A minibinder against an aminoglycoside phosphotransferase domain-containing protein

The binder covered a largely nonpolar surface made up of helices, a short strand and neighbouring loops. The target was an aminoglycoside phosphotransferase domain-containing protein from Micromonosporaceae, and the binder was a 64-residue miniprotein. All structures and binding outcomes here were computed rather than measured.

Target sequence: MHTGEDYAHPITAAWPARELRALHQGRERVLRAAEAMPRTLAHLDVWPTNLIADGDRTVLIDWAFTGDGALGEDIANLVADSVTDGLIDAALLPEIEEAATAGYLEGLRDGGWRGDPDLVRRAIAACGAAKYSWFGPAVLGRMIRGSKARNAYGRPLDDDAAELERLRGLVELIVRWASEAGEDPR

Starting binder: MDFSPEEIREILAILQRALFLARDSPPEDYGRFTVVLANSEGELHTYEVEVDPDRKEITVRRVS

Predicted structure:
Amino acid sequence: MHTGEDYAHPITAAWPARELRALHQGRERVLRAAEAMPRTLAHLDVWPTNLIADGDRTVLIDWAFTGDGALGEDIANLVADSVTDGLIDAALLPEIEEAATAGYLEGLRDGGWRGDPDLVRRAIAACGAAKYSWFGPAVLGRMIRGSKARNAYGRPLDDDAAELERLRGLVELIVRWASEAGEDPR
Amino acid sequence: MDFSPEEIREILAILQRALFLARDSPPEDYGRFTVVLANSEGELHTYEVEVDPDRKEITVRRVS
Repeated sequence: MHTGEDYAHPITAAWPARELRALHQGRERVLRAAEAMPRTLAHLDVWPTNLIADGDRTVLIDWAFTGDGALGEDIANLVADSVTDGLIDAALLPEIEEAATAGYLEGLRDGGWRGDPDLVRRAIAACGAAKYSWFGPAVLGRMIRGSKARNAYGRPLDDDAAELERLRGLVELIVRWASEAGEDPR
Repeated sequence: MDFSPEEIREILAILQRALFLARDSPPEDYGRFTVVLANSEGELHTYEVEVDPDRKEITVRRVS
């Protein structure tokens, strides 16, 4: 799935394919960066399907994976997984990431945390880049193989173009996270 | 999408406060506490939070 030919496919022409490939090739560095971040109790599976609205309350379910995680890791999971599962329009990602990060930091501060907010933002980027380092290869391979199976015999090619456009905001976020995760902390 | 950006901010503020406080507590200290948050217009909203480790649930309810 991770061939250079996949990145040359016309479906990916609008994507930052070089940056996605570089992230995947360098994934050990971002994994180490994420592991070096401060640790906290994290849910480790926060995303909209685990948030159940029940009248005037919200129930977070399925936190059997709650344990030691990076400060900020839950935000990377929430933001990116919401788009990959089709729950949030990727065009809203900048606003969603800002809101989620602001809420996360507010909650930390209200609970007594007095650390540097920029460290949390870098942790989000490192965790997101690490978790999604396989996104380019995995998504590209699926679309190339799926497009071939559907294109000439009953599926409009613009279904794949619409999917690529739907994911464009997420791809841009992953690339930005990878860039931020590559910077040395001060 | 069922949650607005403002709702996401409020939910995460409550959830992360709950998780951060729980990291310093023995498991037998799980329970109910109150969080007060200001929305983007400066209005204060009060939330009840309950952590139930046996059911693997964190319940958040706005009470004002």

At the start, the binder's first helix lay along the target helix running from E95 to G111, while binder V51, K56 and I58 gathered around target W63. Each candidate carried mutations in the binder and was compared with the reference, the best design up to that point.

1. With F20G and K56G, the complex was predicted to form far less readily. Binder F20 had rested against target L108, G111, G112 and W113, and K56 against target W63. Glycine removed both side chains and tends to destabilise helices and strands. Either effect could explain why no reliable pose emerged, and the starting design remained the reference.

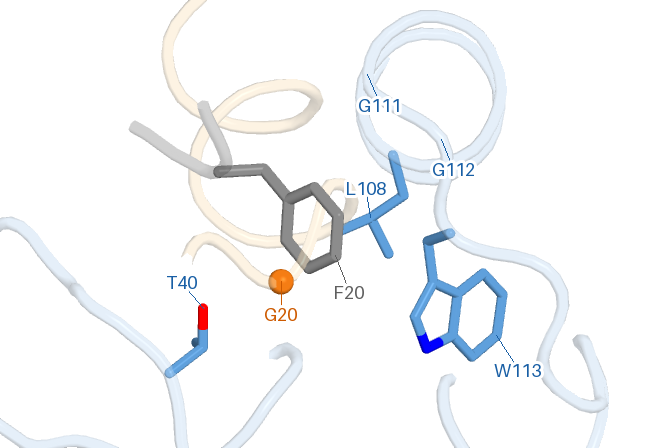
F20G laid onto the earlier design's pose near target L108, G111 and W113, with the old side chain gray, the new one orange and target residues blue. Dashes in these pictures mark polar contacts in a single prediction; only those that persist from model to model count as bonds in the text.

2. D52F and E57L had little effect on predicted binding. Binder position 52 made no consistent target contact with either side chain. L57 only grazed target I61 and W63, much as E57 had grazed W63. The added hydrophobic surface apparently found little to bury against, and neither mutation was kept.

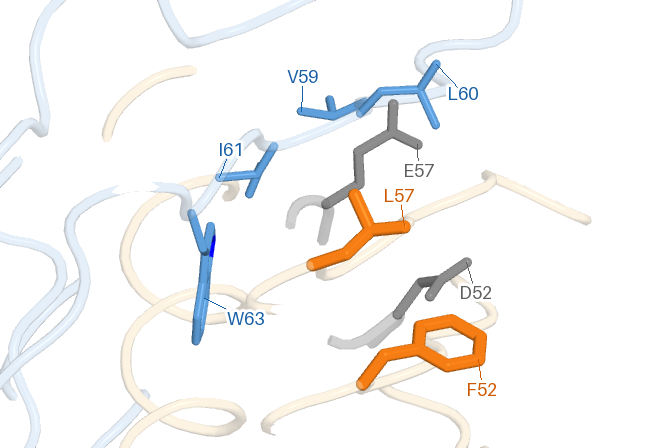
E57L and D52F, shown with target L60, I61 and W63.

3. What L15I, F20M and A22M did to predicted binding was strengthen it greatly. Binder I15 reached target I61, whereas L15 had lacked a steady partner. M22 lay against target W63, whereas alanine had merely brushed target L41. M20 retained target L108, G111 and W113 but not G112. Broader nonpolar coverage plausibly helped, though no single mutation could be credited. This became the reference.

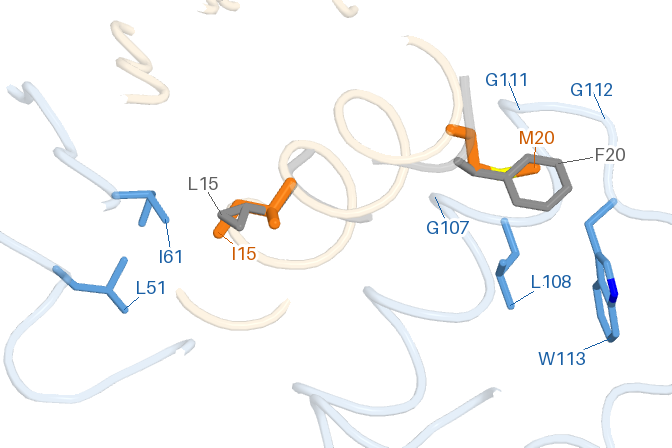
F20M and L15I, shown with target I61, L108, G111 and W113.

4. Upon L19R, T59L and V60Y, the modelled complex formed much less readily. Binder L19 had packed against target L41 and A42, T59 had touched target L60, and V60 had made a backbone hydrogen bond with target V59. Charge at a nonpolar contact or extra bulk on the strand may have interfered, but the pose was too uncertain to tell. The reference stood.

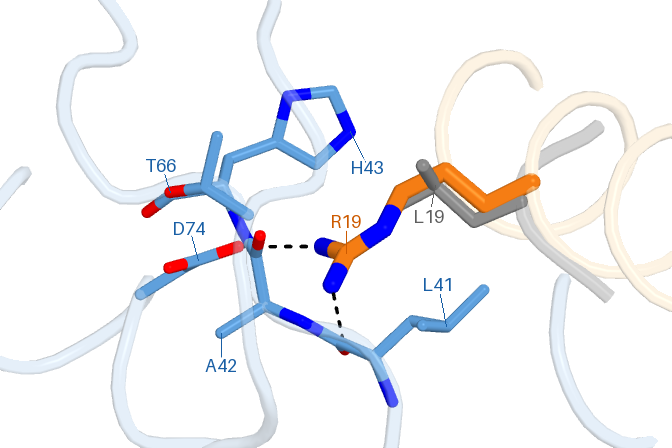
L19R, shown with target L41, A42 and D74.

5. I8R and K56R sharply weakened predicted binding. Binder I8 had sat against target I96 and A100, a poor setting for a charge. K56 had hydrogen-bonded to target W63 and packed against it and A64. I8R was the more drastic chemical change, but with no dependable pose its role remained a guess. Both were dropped.

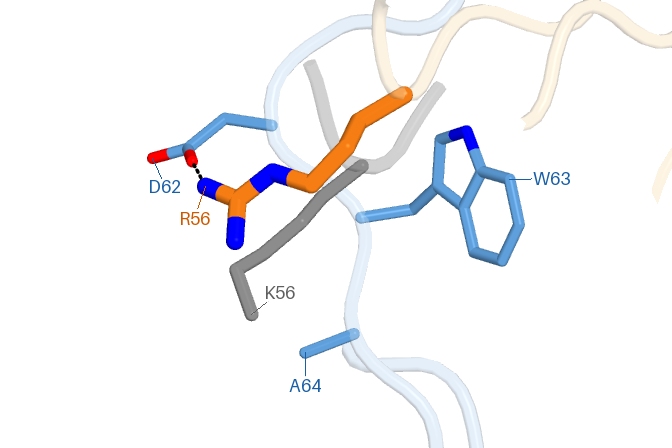
K56R, shown with target D62, W63 and A64.

6. The computed effect of I8L, Q16A, T59I and V60I was to strengthen binding. Binder A16 kept the glutamine's contacts with target Y104, G107 and L108, suggesting that a small, helix-favouring residue sufficed there. I60 kept the backbone bond to target V59 and added packing against I61. Binder L8 held target I96 but lost A100, and I59 touched the target strand only lightly. All four entered the new reference.

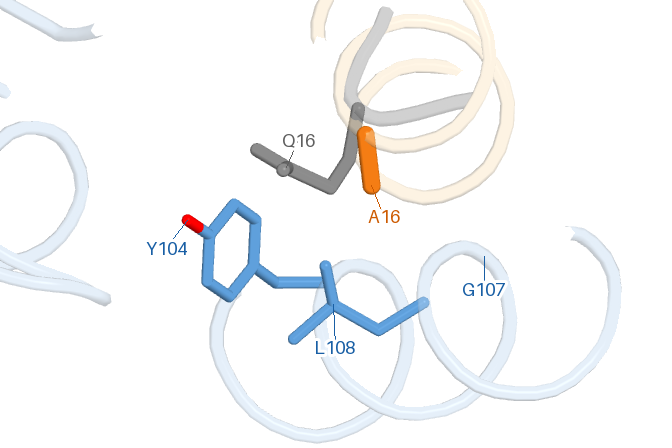
Q16A, shown with target Y104, G107 and L108.

7. With Y30Q, L37M, K56R and E57H, the complex was expected to form far less readily. Binder Q30 lost the tyrosine's packing against target W63, and H57 lost a hydrogen bond to that residue. R56 still engaged W63 and added target A64, while M37 gave up only faint contacts. A poorer fit around the tryptophan was one possible cause. None was carried forward.

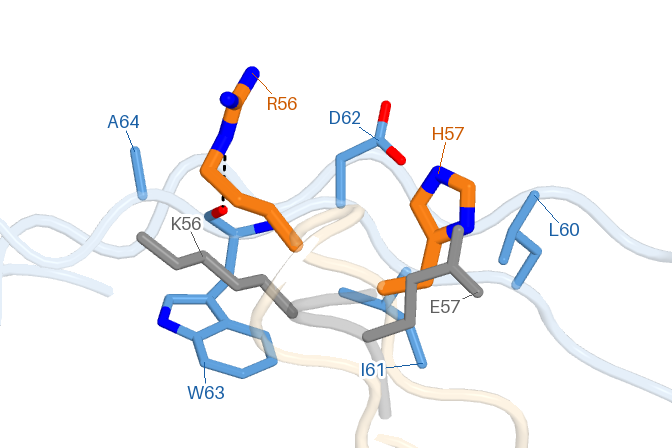
K56R and E57H, shown with target L60, W63 and A64.

8. E7K, L12V and I60L left predicted binding about the same. Binder K7 lost the glutamate's salt bridge with target R57. The shorter V12 gave up target I75 and L78, kept A100 and G103, and gained Y104. The backbone bond at binder position 60 moved from target V59 to T58. A new salt bridge between binder R17 and target D110 may have offset some losses. The reference was unchanged.

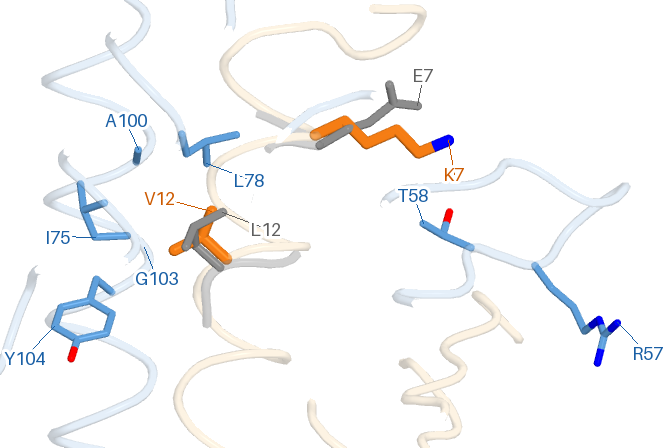
L12V and E7K, shown with target R57, I75, L78 and A100.

9. What L12E, M20F and K56L did to modelled binding was weaken it. Binder E12 met the same target residues as leucine, I75, L78, A100 and G103, but placed a carboxylate in nonpolar surroundings, probably at a cost in lost hydration. F20 matched the methionine's contacts, and L56 stayed against target W63 with altered hydrogen bonding. The candidate was set aside.

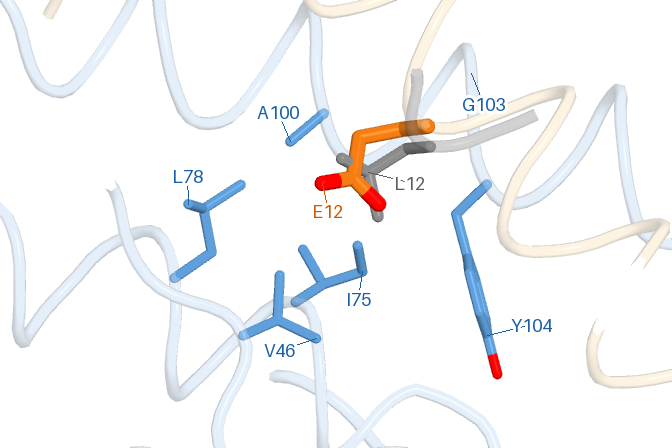
L12E, shown with target I75, L78, A100 and G103.

10. Upon P5I, L19K, M22R and R62M, the complex was predicted to form much less readily. Binder K19 gained a salt bridge with target D74 and a hydrogen bond to the A42 backbone, but left L41. Binder R22 traded target L41 and W63 for A42 and F65. I5 still touched target E95, and M62 remained peripheral. The new polar contacts seemingly failed to repay the lost hydrophobic packing, so the reference stayed.

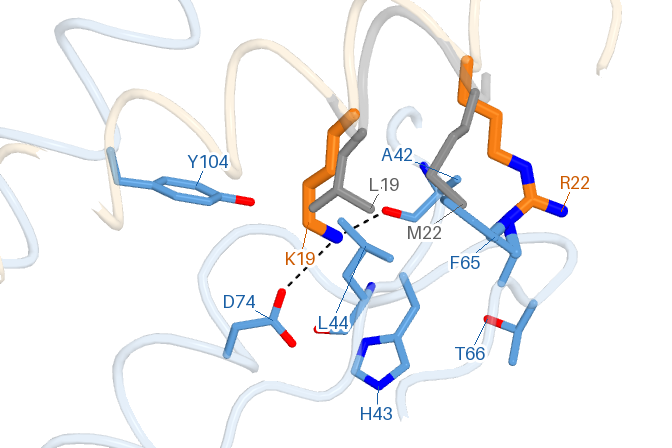
L19K and M22R, shown with target A42, F65 and D74.

11. L12I and I59M made little difference to computed binding. Binder I12 exchanged target I75 for Y104 while keeping L78, A100 and G103, and M59 settled against target L60. As with valine, position 12 appeared to tolerate a different aliphatic shape. Neither mutation was retained.

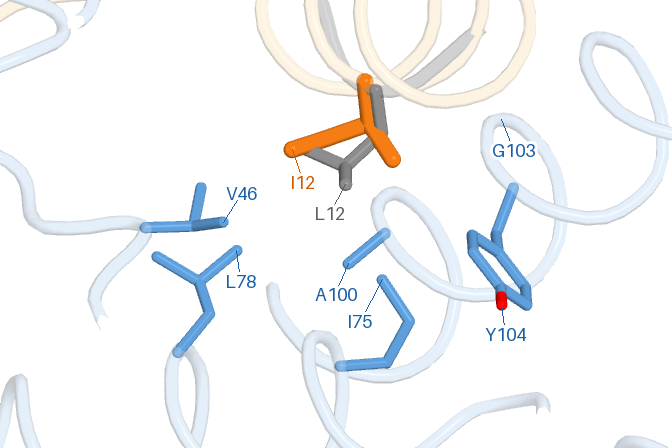
L12I, shown with target I75, L78, A100 and Y104.

12. The predicted effect of P5L and E57D was to strengthen binding. Binder P5 had touched only target E95, whereas leucine also reached I96 and A99. D57 lay against target V59 and I61, giving up the glutamate's L60 contact and its hydrogen bond to W63. Wider packing at the start of the helix or a better-seated strand could account for the gain. Both mutations passed into the new reference.

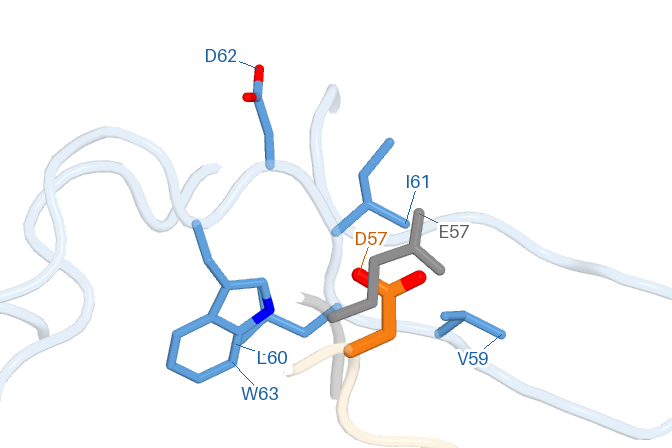
E57D, shown with target V59, L60, I61 and W63.

13. With L12M, D57Q and I58L, the modelled complex formed about as readily. Binder M12 kept the leucine's partners and added target Y104. L58 preserved the backbone bond with target L60 and the packing against L60 and W63, while Q57 kept target V59 but lost I61. The nonpolar contacts were largely conserved, consistent with the outcome, and the reference held.

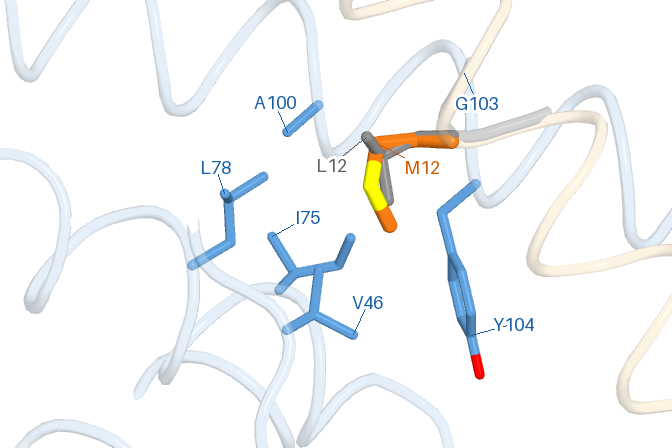
L12M, shown with target I75, L78, A100 and Y104.

14. M22A, D57E, I59T and I60V greatly weakened predicted binding. Each restored a starting residue. Binder A22 no longer reached target W63, and positions 57, 59 and 60 were left just skimming the target strand, with the backbone bond from position 60 to target T58 gone. This supported the value of the replaced residues as a group, and they were kept.

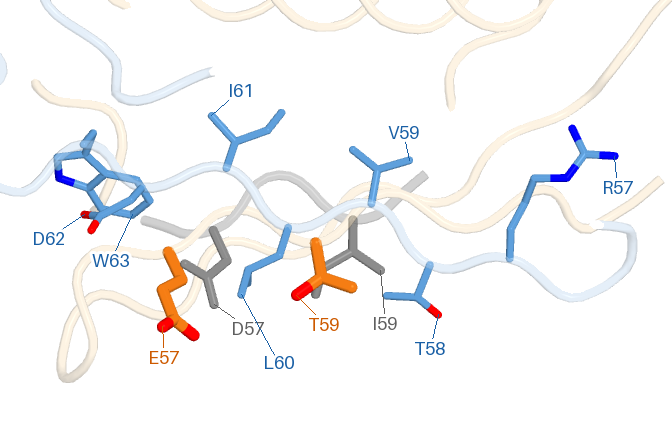
D57E and I59T, shown with target R57, T58, V59 and I61.

15. What I11V and D57Q did to computed binding was weaken it. Binder V11 packed against target V59, where isoleucine had only brushed L51 and T58. Q57 swapped packing on target V59 and I61 for a hydrogen bond to D62. Because D57Q had also appeared in candidate 13 without an overall loss, I11V or the pairing was suspect, though the contacts gave no clear explanation. Both were discarded.

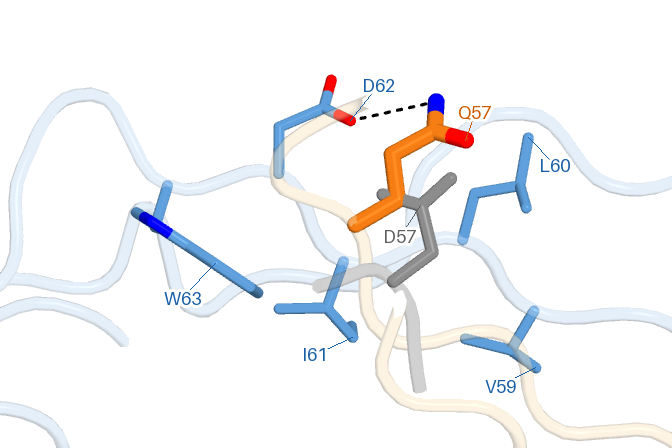
D57Q, shown with target V59, I61 and D62.

16. Upon L12M, A16Q, S40T and K56G, the complex was expected to form less readily. Binder G56 hydrogen-bonded to target W63 through its backbone but lost the lysine's packing. M12 lost target I75, Q16 touched the same residues as alanine, and position 40 still had no steady contact. Reduced cover of the tryptophan may have contributed, and the reference was retained.

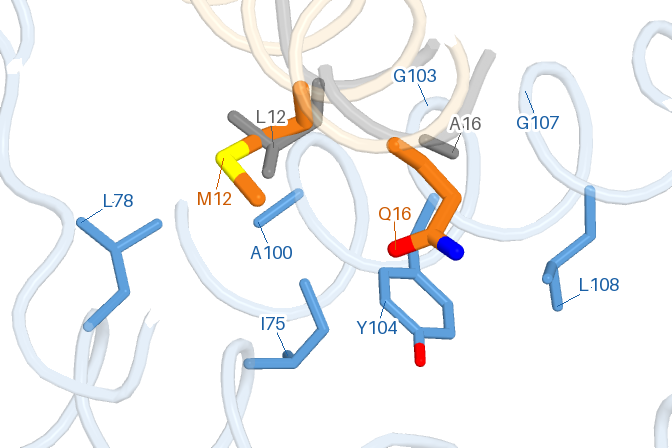
L12M and A16Q, shown with target I75, L78, Y104 and L108.

Candidate 12 was the best design overall, with a confidently modelled interface and far better predicted binding than the start. It carried P5L, I8L, L15I, Q16A, F20M, A22M, E57D, T59I and V60I.

Final binder: MDFSLEELREILAIIARALMLMRDSPPEDYGRFTVVLANSEGELHTYEVEVDPDRKDIIIRRVS

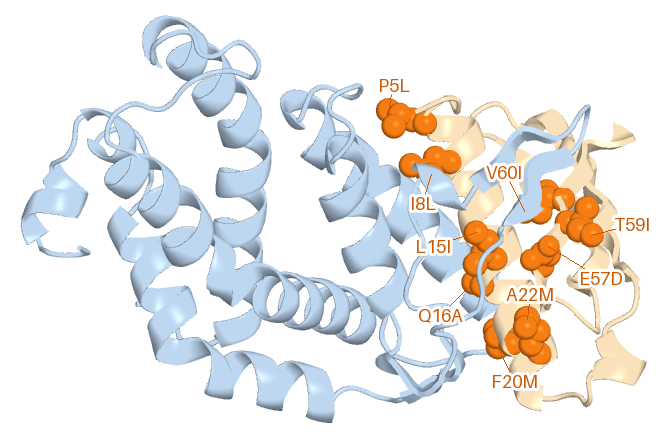
The whole final complex, with the target pale blue, the binder pale orange and side chains that differ from the start as orange spheres.

The predictions favoured a binder helix with a continuous nonpolar face. Binder L5 and L8 covered target I96, a small A16 sat against target Y104 and G107, and M20 met target L108 and G111. Position 12, facing target L78 and A100, accepted leucine, valine, isoleucine or methionine. Binder I15 touched target L60, L19 covered target L41 and A42, and M22 reached target W63. Alongside this face, binder R9 formed a salt bridge with target E106.

They also favoured a binder strand paired with the target's, with nonpolar residues at 58 and 60 making backbone bonds to target L60 and T58. Binder D57 and I59 packed along that strand, and K56 lay against target W63.

The predictions disfavoured candidates with charge at binder positions 8, 12, 19 or 22, glycine at 20, or any replacement of K56. Since mutations were always made in groups, these preferences remained inferences about the individual positions.